# Substitutions in a minibinder against a DUF695 protein

The binder covers a surface of strands and an adjoining helix on a DUF695 domain-containing protein from Sphingobacteriales. Aromatic and aliphatic side chains lie there alongside polar and acidic ones. The 67-residue minibinder meets this surface mainly with its third helix.

Target sequence: MQKYYFILFCLFPLISCSQNKKVESEPIKIEAPIINQNFTTLKFEANGKPCLASINDRYIDFKDRSSFSLSFFVNVNTLEKNKDGHPTDKEALLFNNLQTEIIQELSKVLGSYCYVGTTTMTGYRDILLYIKPEDQKNATEILERLKTQQSRIESISFEIDPKWEAVSSFYEAVTIKN

Starting binder sequence: MEELRRIFARFKEAAANGASREELERIKDEYGAAFAEYTRETGGKDRLKFIEALANYYIILRYLEEN

Here is the predicted structure of the unmutated complex.
């Protein structure tokens, strides 16, 4: 398996037809409310700077990564920081509202997408998405418009990454922690 | 970025081959220095590569904590 696809978990506790149904089924639906998804928190220091990653457990062994092959990362800054370089409670609340708005606007033009999670380091946060390549133009247009309205949106970065290499070490870490 | 990837690959190979704690710590320190230099040189503007490098840094630190 190399863990490359799957599926069958591999012939699963063979609940009958439903194991086969999983093999034949559509890709996992992505529109499930984020509030109902489980995240693993990874807390560490990089060169003495505190870092936090919140990684969505849903995609630990996600088989259809190549269908969502466009990494789409939104960088957001925080203006108020405590002495440790982390956002104040007020800034954290403002970020949560901004993230919700970003995801809501993207959801209007994306049929499906993968919300991998967020990272936070020294006053910046990245919202980590993987989307279908054909959605690049629509997603970019929405975020560029939002960026003109929201000074906290610093940049939008995207690159073809069919194996999800940019986040694969996070998923290795989630596996180790579990 | 290529240097960070090479150091990370070297850490993984050394760990898989049973390298001493001291050697793994030296590679970790080398990675930390390279990460600081990468951040200084690029400003971290390429967020995809920055996130990859950060995630790889976490794995190095986690491995040393566990072993």
């Amino acid at each position: 398996m190399q863990k490359y696809y799957f599926i069958l978990f591999c012939l699963f506790p063979l609940i009958s037809c439903s194991q086969n149904k999983k093999v034949e089924s559509e890709p996992i639906k992505i529109e499930a409310p984020i509030i109902n998804q489980n995240f693993t928190t990874l807390k560490f220091e990089a060169n003495g700077k505190p870092c936090l990653a919140s990684i969505n457990d849903r995609y630990i062994d996600f088989k259809d990564r190549s269908s969502f092959s466009l990494s789409f990362f939104v960088n957001v800054n925080t203006l108020e920081k405590n002495k440790d370089g982390h956002p104040t409670d007020k800034e954290a609340l403002l970020f949560n509202n901004l993230q919700t708005e970003i995801i809501q606007e993207l959801s209007k033009v994306l049929g499906s997408y993968c919300y991998v999670g967020t990272t936070t380091m020294t006053g910046y946060r990245d919202i980590l998405l993987y989307i279908k390549p054909e959605d690049q133009k629509n997603a970019t247009e929405i975020l560029e418009r939002l960026k003109t309205q929201q000074s906290r949106i610093e940049s939008i970065s995207f690159e073809i990454d069919p194996k999800w290499e940019a986040v694969s070490s996070f998923y290795e870490a989630v596996t180790i922690k579990n | 970025m290529e240097e960070l990837r090479r150091i990370f690959a070297r850490f993984k190979e050394a760990a898989a081959n049973g390298a001493s704690r001291e050697e793994l710590e030296r590679i970790k320190d080398e990675y930390g220095a390279a990460f600081a230099e990468y951040t200084r040189e690029t400003g971290g503007k390429d967020r995809l590569k920055f996130i990859e490098a950060l995630a790889n840094y976490y794995i190095i630190l986690r491995y040393l904590e566990e072993n």

All structures and binding effects here are model predictions, not experimental findings. Each step makes one substitution in the binder and compares it with the baseline, meaning the best design so far.

## Step 1: Y to V at position 58

The predicted outcome of Y to V at position 58 is a gain in binding. On helix 3, tyrosine lies against target L42, F44 and A173. Valine keeps the first two and trades A173 for F170, while binder F35 picks up target A46 and N47. A compact side chain probably lets the helix settle better into this hydrophobic patch. V58 joins the baseline.

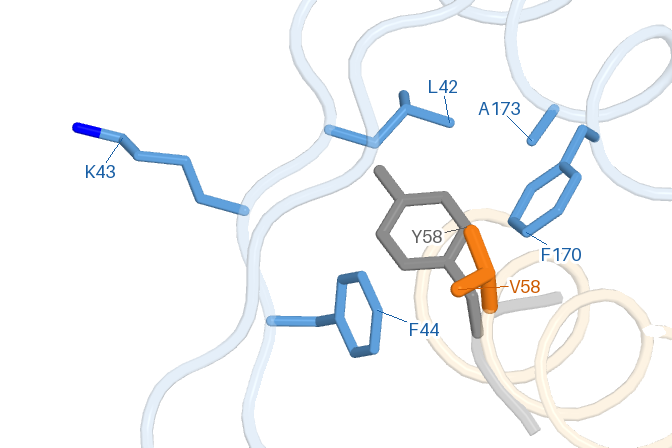
Y to V at position 58, with the old side chain gray, the new one orange, and target residues including L42, F44, F170 and A173 blue. These views use one predicted model apiece and draw its polar contacts as dashes; a bond that most other predictions lack is treated as absent in the text.

## Step 2: F to R at position 50

With F to R at position 50, predicted recognition of the target is far poorer. This helix 3 phenylalanine rests on target M121. Arginine instead hydrogen bonds to target Y124 and forms a salt bridge with D126, and helix 2 loses contacts with target A46 and N47. The new polar bonds may not repay the cost of replacing a hydrophobic ring with a partly buried charge. F50 stays.

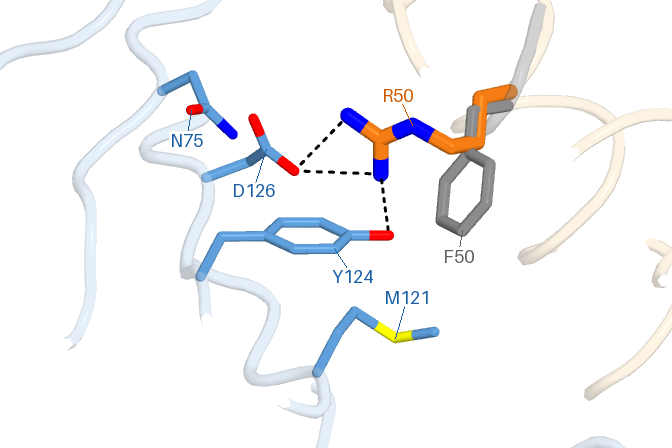
F to R at position 50, with target N75, M121, Y124 and D126.

## Step 3: A to S at position 36

When A to S at position 36 is modeled, the complex is essentially unaffected. Alanine, in helix 2, already makes a backbone hydrogen bond to target N47. Serine bonds to the same residue, so its hydroxyl seems to add little. The baseline keeps A36.

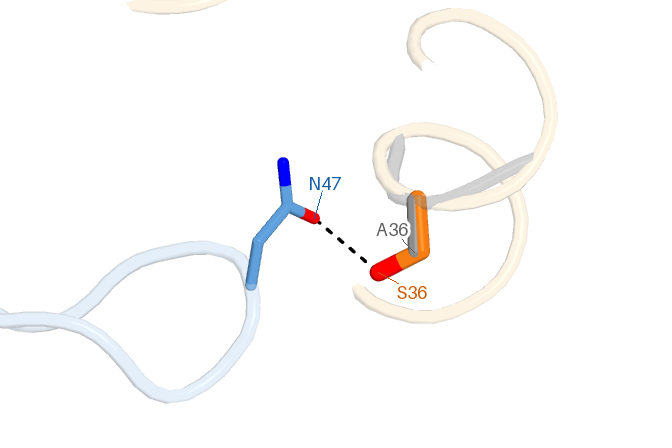
A to S at position 36, beside target N47.

## Step 4: A to L at position 55

A to L at position 55 brings a predicted loss of binding. Alanine sits on helix 3 against target S169 and F170. Leucine contacts target I55 and V167 instead, and the binder shifts, pulling its L48 off target S157 and F158. There is probably too little room for leucine in the original arrangement, so A55 is retained.

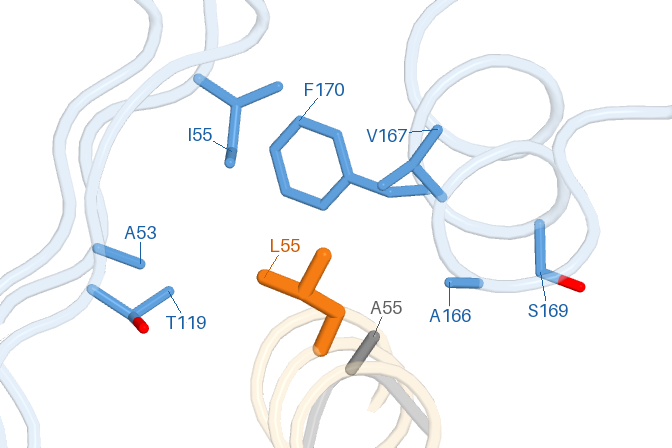
A to L at position 55, with target I55, V167, S169 and F170.

## Step 5: I to W at position 51

In the variant with I to W at position 51, computed recognition is poorer. Isoleucine reaches from helix 3 to target F73, T119, D126 and L128. Tryptophan keeps these, adds T118, V167 and F170, and hydrogen bonds to D126. However, binder L48 loses target S157 and F158, and binder E52 loses target A166. The large ring seems to gain contacts at its neighbors' expense. I51 stays.

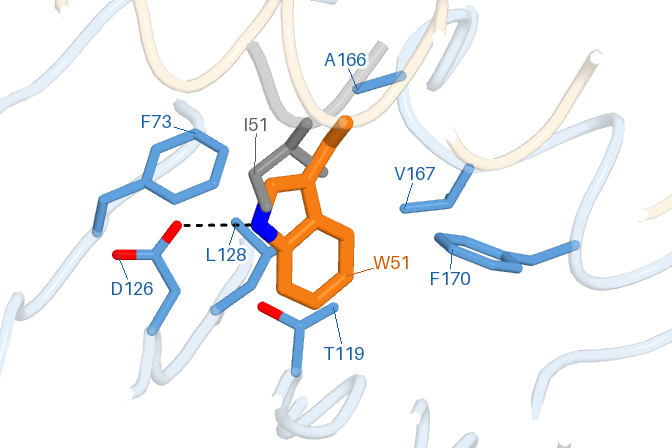
I to W at position 51, among target F73, T119, D126, L128 and F170.

## Step 6: R to H at position 47

Modeling R to H at position 47 destabilizes the complex. Arginine, at the start of helix 3, touches target N75 and forms a salt bridge with D126. Histidine keeps N75 and reaches S157, but offers D126 only a hydrogen bond. Since histidine is shorter and mostly neutral, the missing charge pair is a likely cause. R47 is kept.

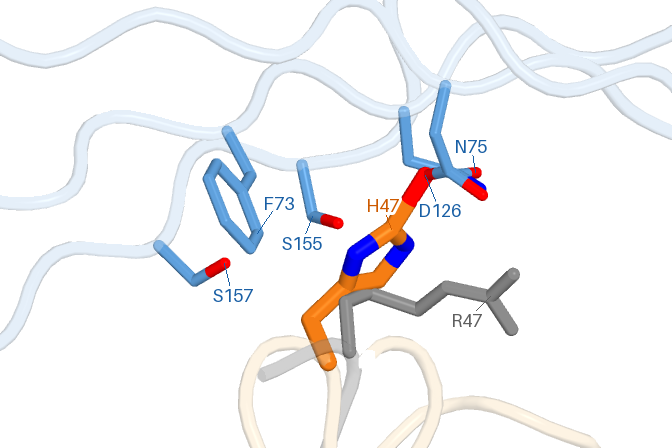
R to H at position 47, with target N75, D126 and S157.

## Step 7: A to M at position 36

The computed outcome of A to M at position 36 is no real change in binding. Methionine preserves the backbone hydrogen bond to target N47 and lays its side chain against that residue. A polar asparagine presumably offers little hydrophobic reward. The substitution is not carried forward.

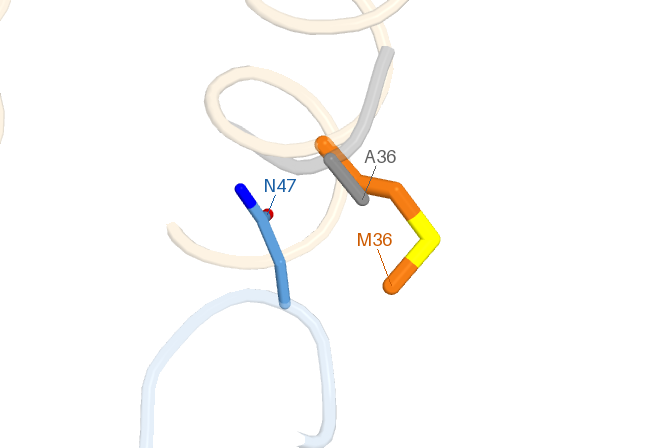
A to M at position 36, next to target N47.

## Step 8: E to N at position 13

With E to N at position 13, predicted recognition is intact. Neither side chain makes a lasting contact with the target from this helix 1 site, so removing the charge has no obvious interaction to disturb. E13 remains.

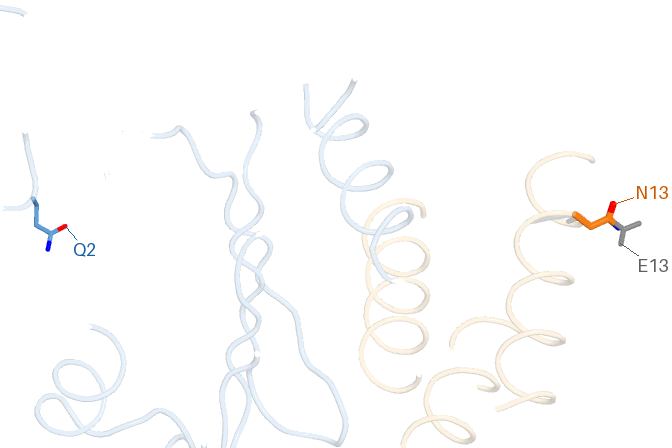
E to N at position 13, with target Q2.

## Step 9: L to W at position 54

When L to W at position 54 is modeled, the complex is strongly destabilized. Leucine, midway along helix 3, fits against target F44 and T119. Tryptophan leaves F44 and spreads across target C51, L52, A53, T119, M121 and F170. Its double ring may be too bulky to sit comfortably, however many residues it touches. L54 stays.

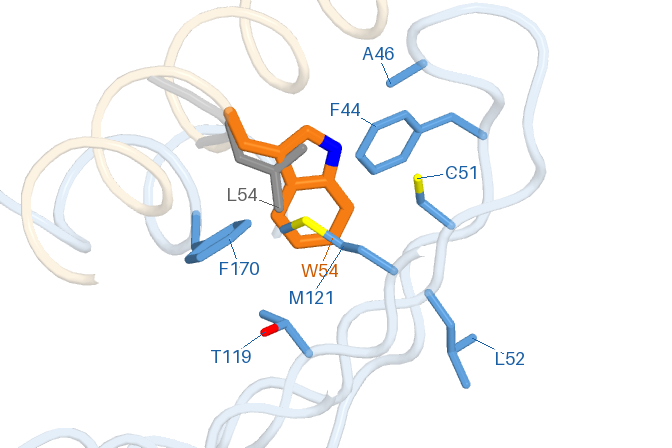
L to W at position 54, with target F44, C51, T119, M121 and F170.

## Step 10: E to W at position 13

E to W at position 13 gives no real change in predicted binding. Like glutamate, tryptophan finds no consistent partner on the target, so the added hydrophobic surface appears to go unused. The baseline is unchanged.

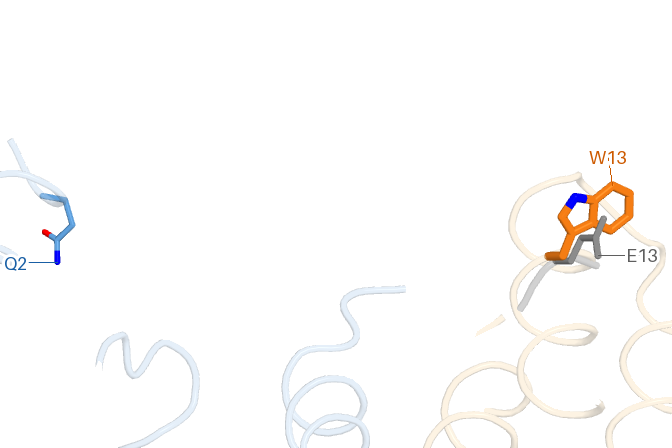
E to W at position 13, with target Q2.

## Step 11: L to H at position 54

In the variant with L to H at position 54, predicted recognition is far poorer. Histidine retains leucine's contacts with target F44 and T119 and adds F170, while helix 2 loses contacts with target A46 and N47. A plausible cost is burying polar ring nitrogens between phenylalanines without a hydrogen bond to the target. Leucine is again retained.

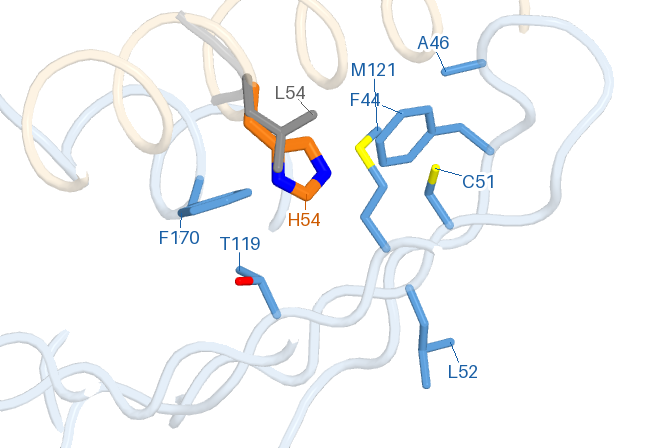
L to H at position 54, with target F44, T119 and F170.

## Step 12: E to D at position 66

Modeling E to D at position 66 leaves the complex about as stable. Both acids touch target I176 from the end of helix 3, and that contact apparently tolerates a shorter side chain. E66 stays.

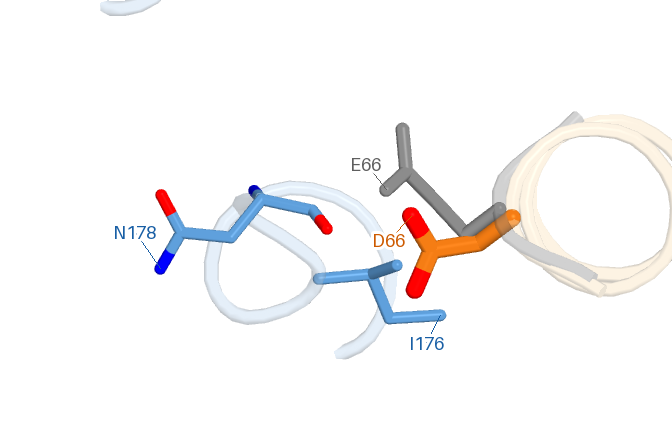
E to D at position 66, near target I176 and N178.

## Step 13: I to Y at position 59

The predicted outcome of I to Y at position 59 is a gain in binding. Isoleucine, on helix 3, meets the target helix at S169, E172, A173 and I176, and tyrosine keeps all but S169. Elsewhere, binder K12 gains a salt bridge with target E172, and binder R47 reaches target S157.

The broad ring and the new charge pair may together outweigh two apparent costs: binder D46 approaches the like-charged target E159, and helix 2 loses contacts with target A46 and N47. Those same contacts vanish in steps 2 and 11, so their loss alone is unlikely to explain those results. Y59 joins V58 in the baseline.

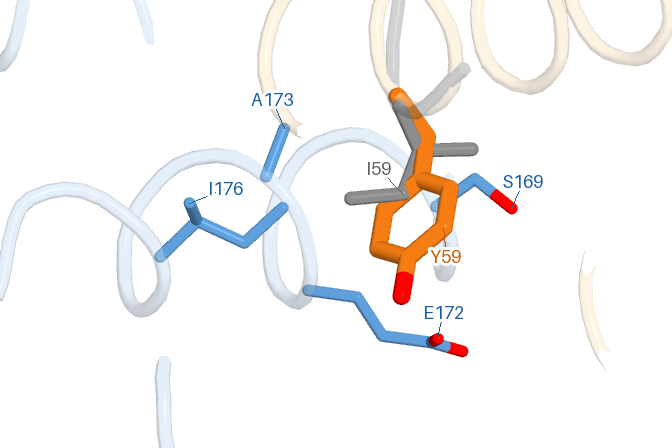
I to Y at position 59, with target S169, E172, A173 and I176.

## Step 14: L to N at position 61

With L to N at position 61, computed recognition is intact. Leucine only grazes target F44 and E45, and asparagine rests against F44. This helix 3 site seems peripheral enough to accept a polar side chain. The baseline keeps L61.

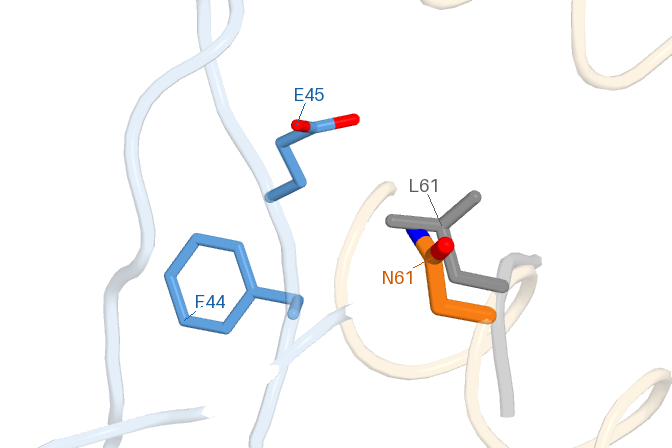
L to N at position 61, beside target F44 and E45.

## Step 15: L to E at position 48

When L to E at position 48 is modeled, the complex is largely unaffected. Leucine, early in helix 3, contacts target F73 and E159. Glutamate keeps both and adds hydrogen bonds to target S71, S157 and the backbone of F158. Repulsion from E159 and the cost of shedding water may cancel those gains. L48 remains.

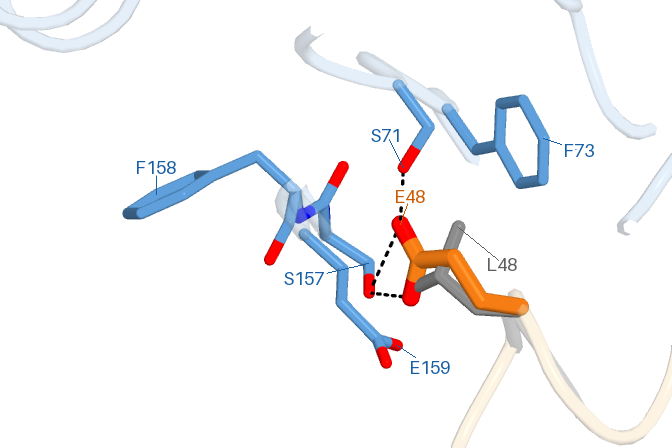
L to E at position 48, with target S71, F73, S157, F158 and E159.

## Step 16: V to A at position 58

V to A at position 58 produces no real change in predicted binding. Alanine gives up target L42 but holds F44 and F170, while binder F35 regains target A46 and N47 and binder T39 hydrogen bonds to N47. Together with step 1, this suggests that avoiding bulk matters more here than valine's exact shape. V58 stays.

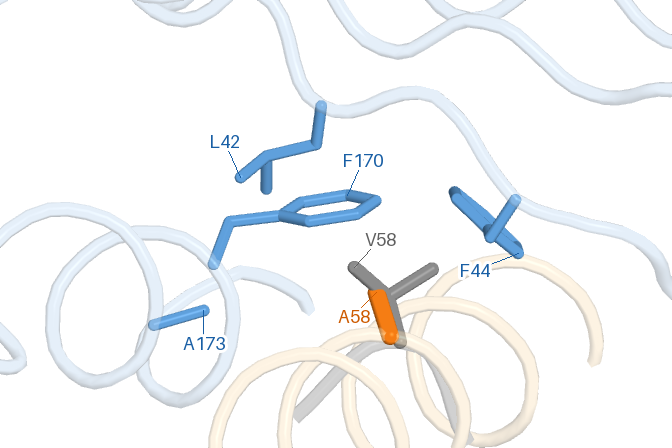
V to A at position 58, with target L42, F44, F170 and A173.

## Step 17: N to H at position 56

In the variant with N to H at position 56, modeled recognition is intact. Asparagine hydrogen bonds from helix 3 to target S169, which histidine merely brushes. That bond seems to be worth little, perhaps because water can replace it. N56 is kept.

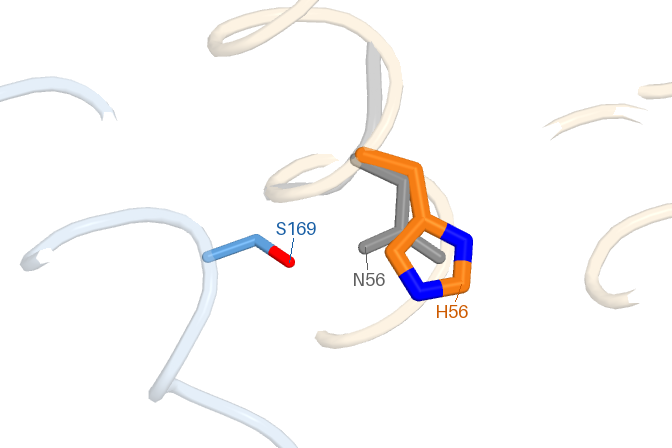
N to H at position 56, beside target S169.

## Step 18: L to F at position 54

Modeling L to F at position 54 leaves the complex about as stable. In this baseline, leucine contacts target F44, T119 and M121. Phenylalanine exchanges F44 for target C51 and F170. Being smaller than tryptophan and less polar than histidine may explain why it is tolerated, although those two are judged against an earlier baseline. L54 stays.

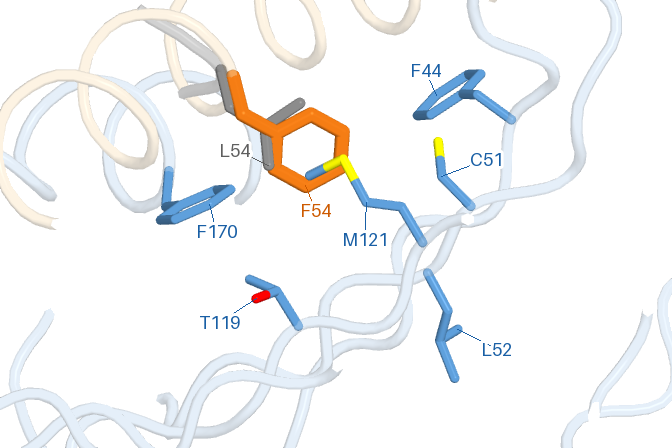
L to F at position 54, with target F44, C51, T119, M121 and F170.

## The final design

The best design carries Y to V at position 58 and I to Y at position 59. It is predicted to bind far better than the start, and its interface is modeled with confidence.

Final binder sequence: MEELRRIFARFKEAAANGASREELERIKDEYGAAFAEYTRETGGKDRLKFIEALANYVYILRYLEEN

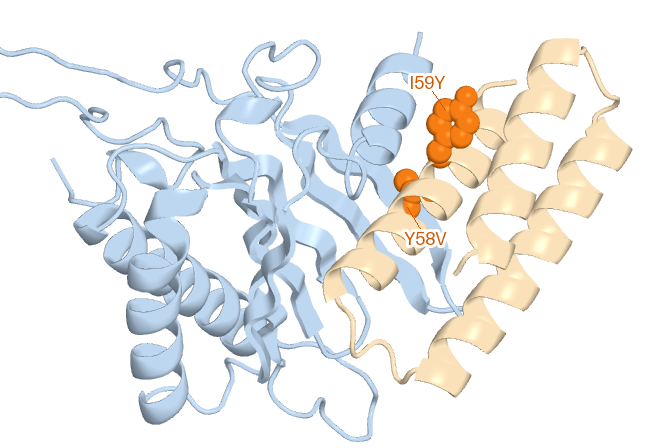
The whole final complex, with the target pale blue, the binder pale orange, and binder V58 and Y59 as orange spheres.

## What this target wants from a binder

The predictions favor a helix with a closely fitted hydrophobic face. On the binder, that means phenylalanine at 50, isoleucine at 51 against target F73 and L128, and leucine or phenylalanine at 54 near target T119 and M121. Positions 55 and 58, beside target F170, do best small: alanine at 55, and valine or alanine at 58. Position 59 favors tyrosine along the target helix.

Around this face, the favored design pairs binder R47 with target D126 and binder K12 with target E172, though no substitution tests K12 directly. Binder positions 13, 36, 48, 56, 61 and 66 tolerate the substitutions tried without a predicted gain.

The models argue against excess bulk at 51, 54, 55 and 58, arginine at 50, histidine at 54, and giving up the salt bridge at 47. They favor side chains that suit the size and polarity of each site over those that simply touch more of the target.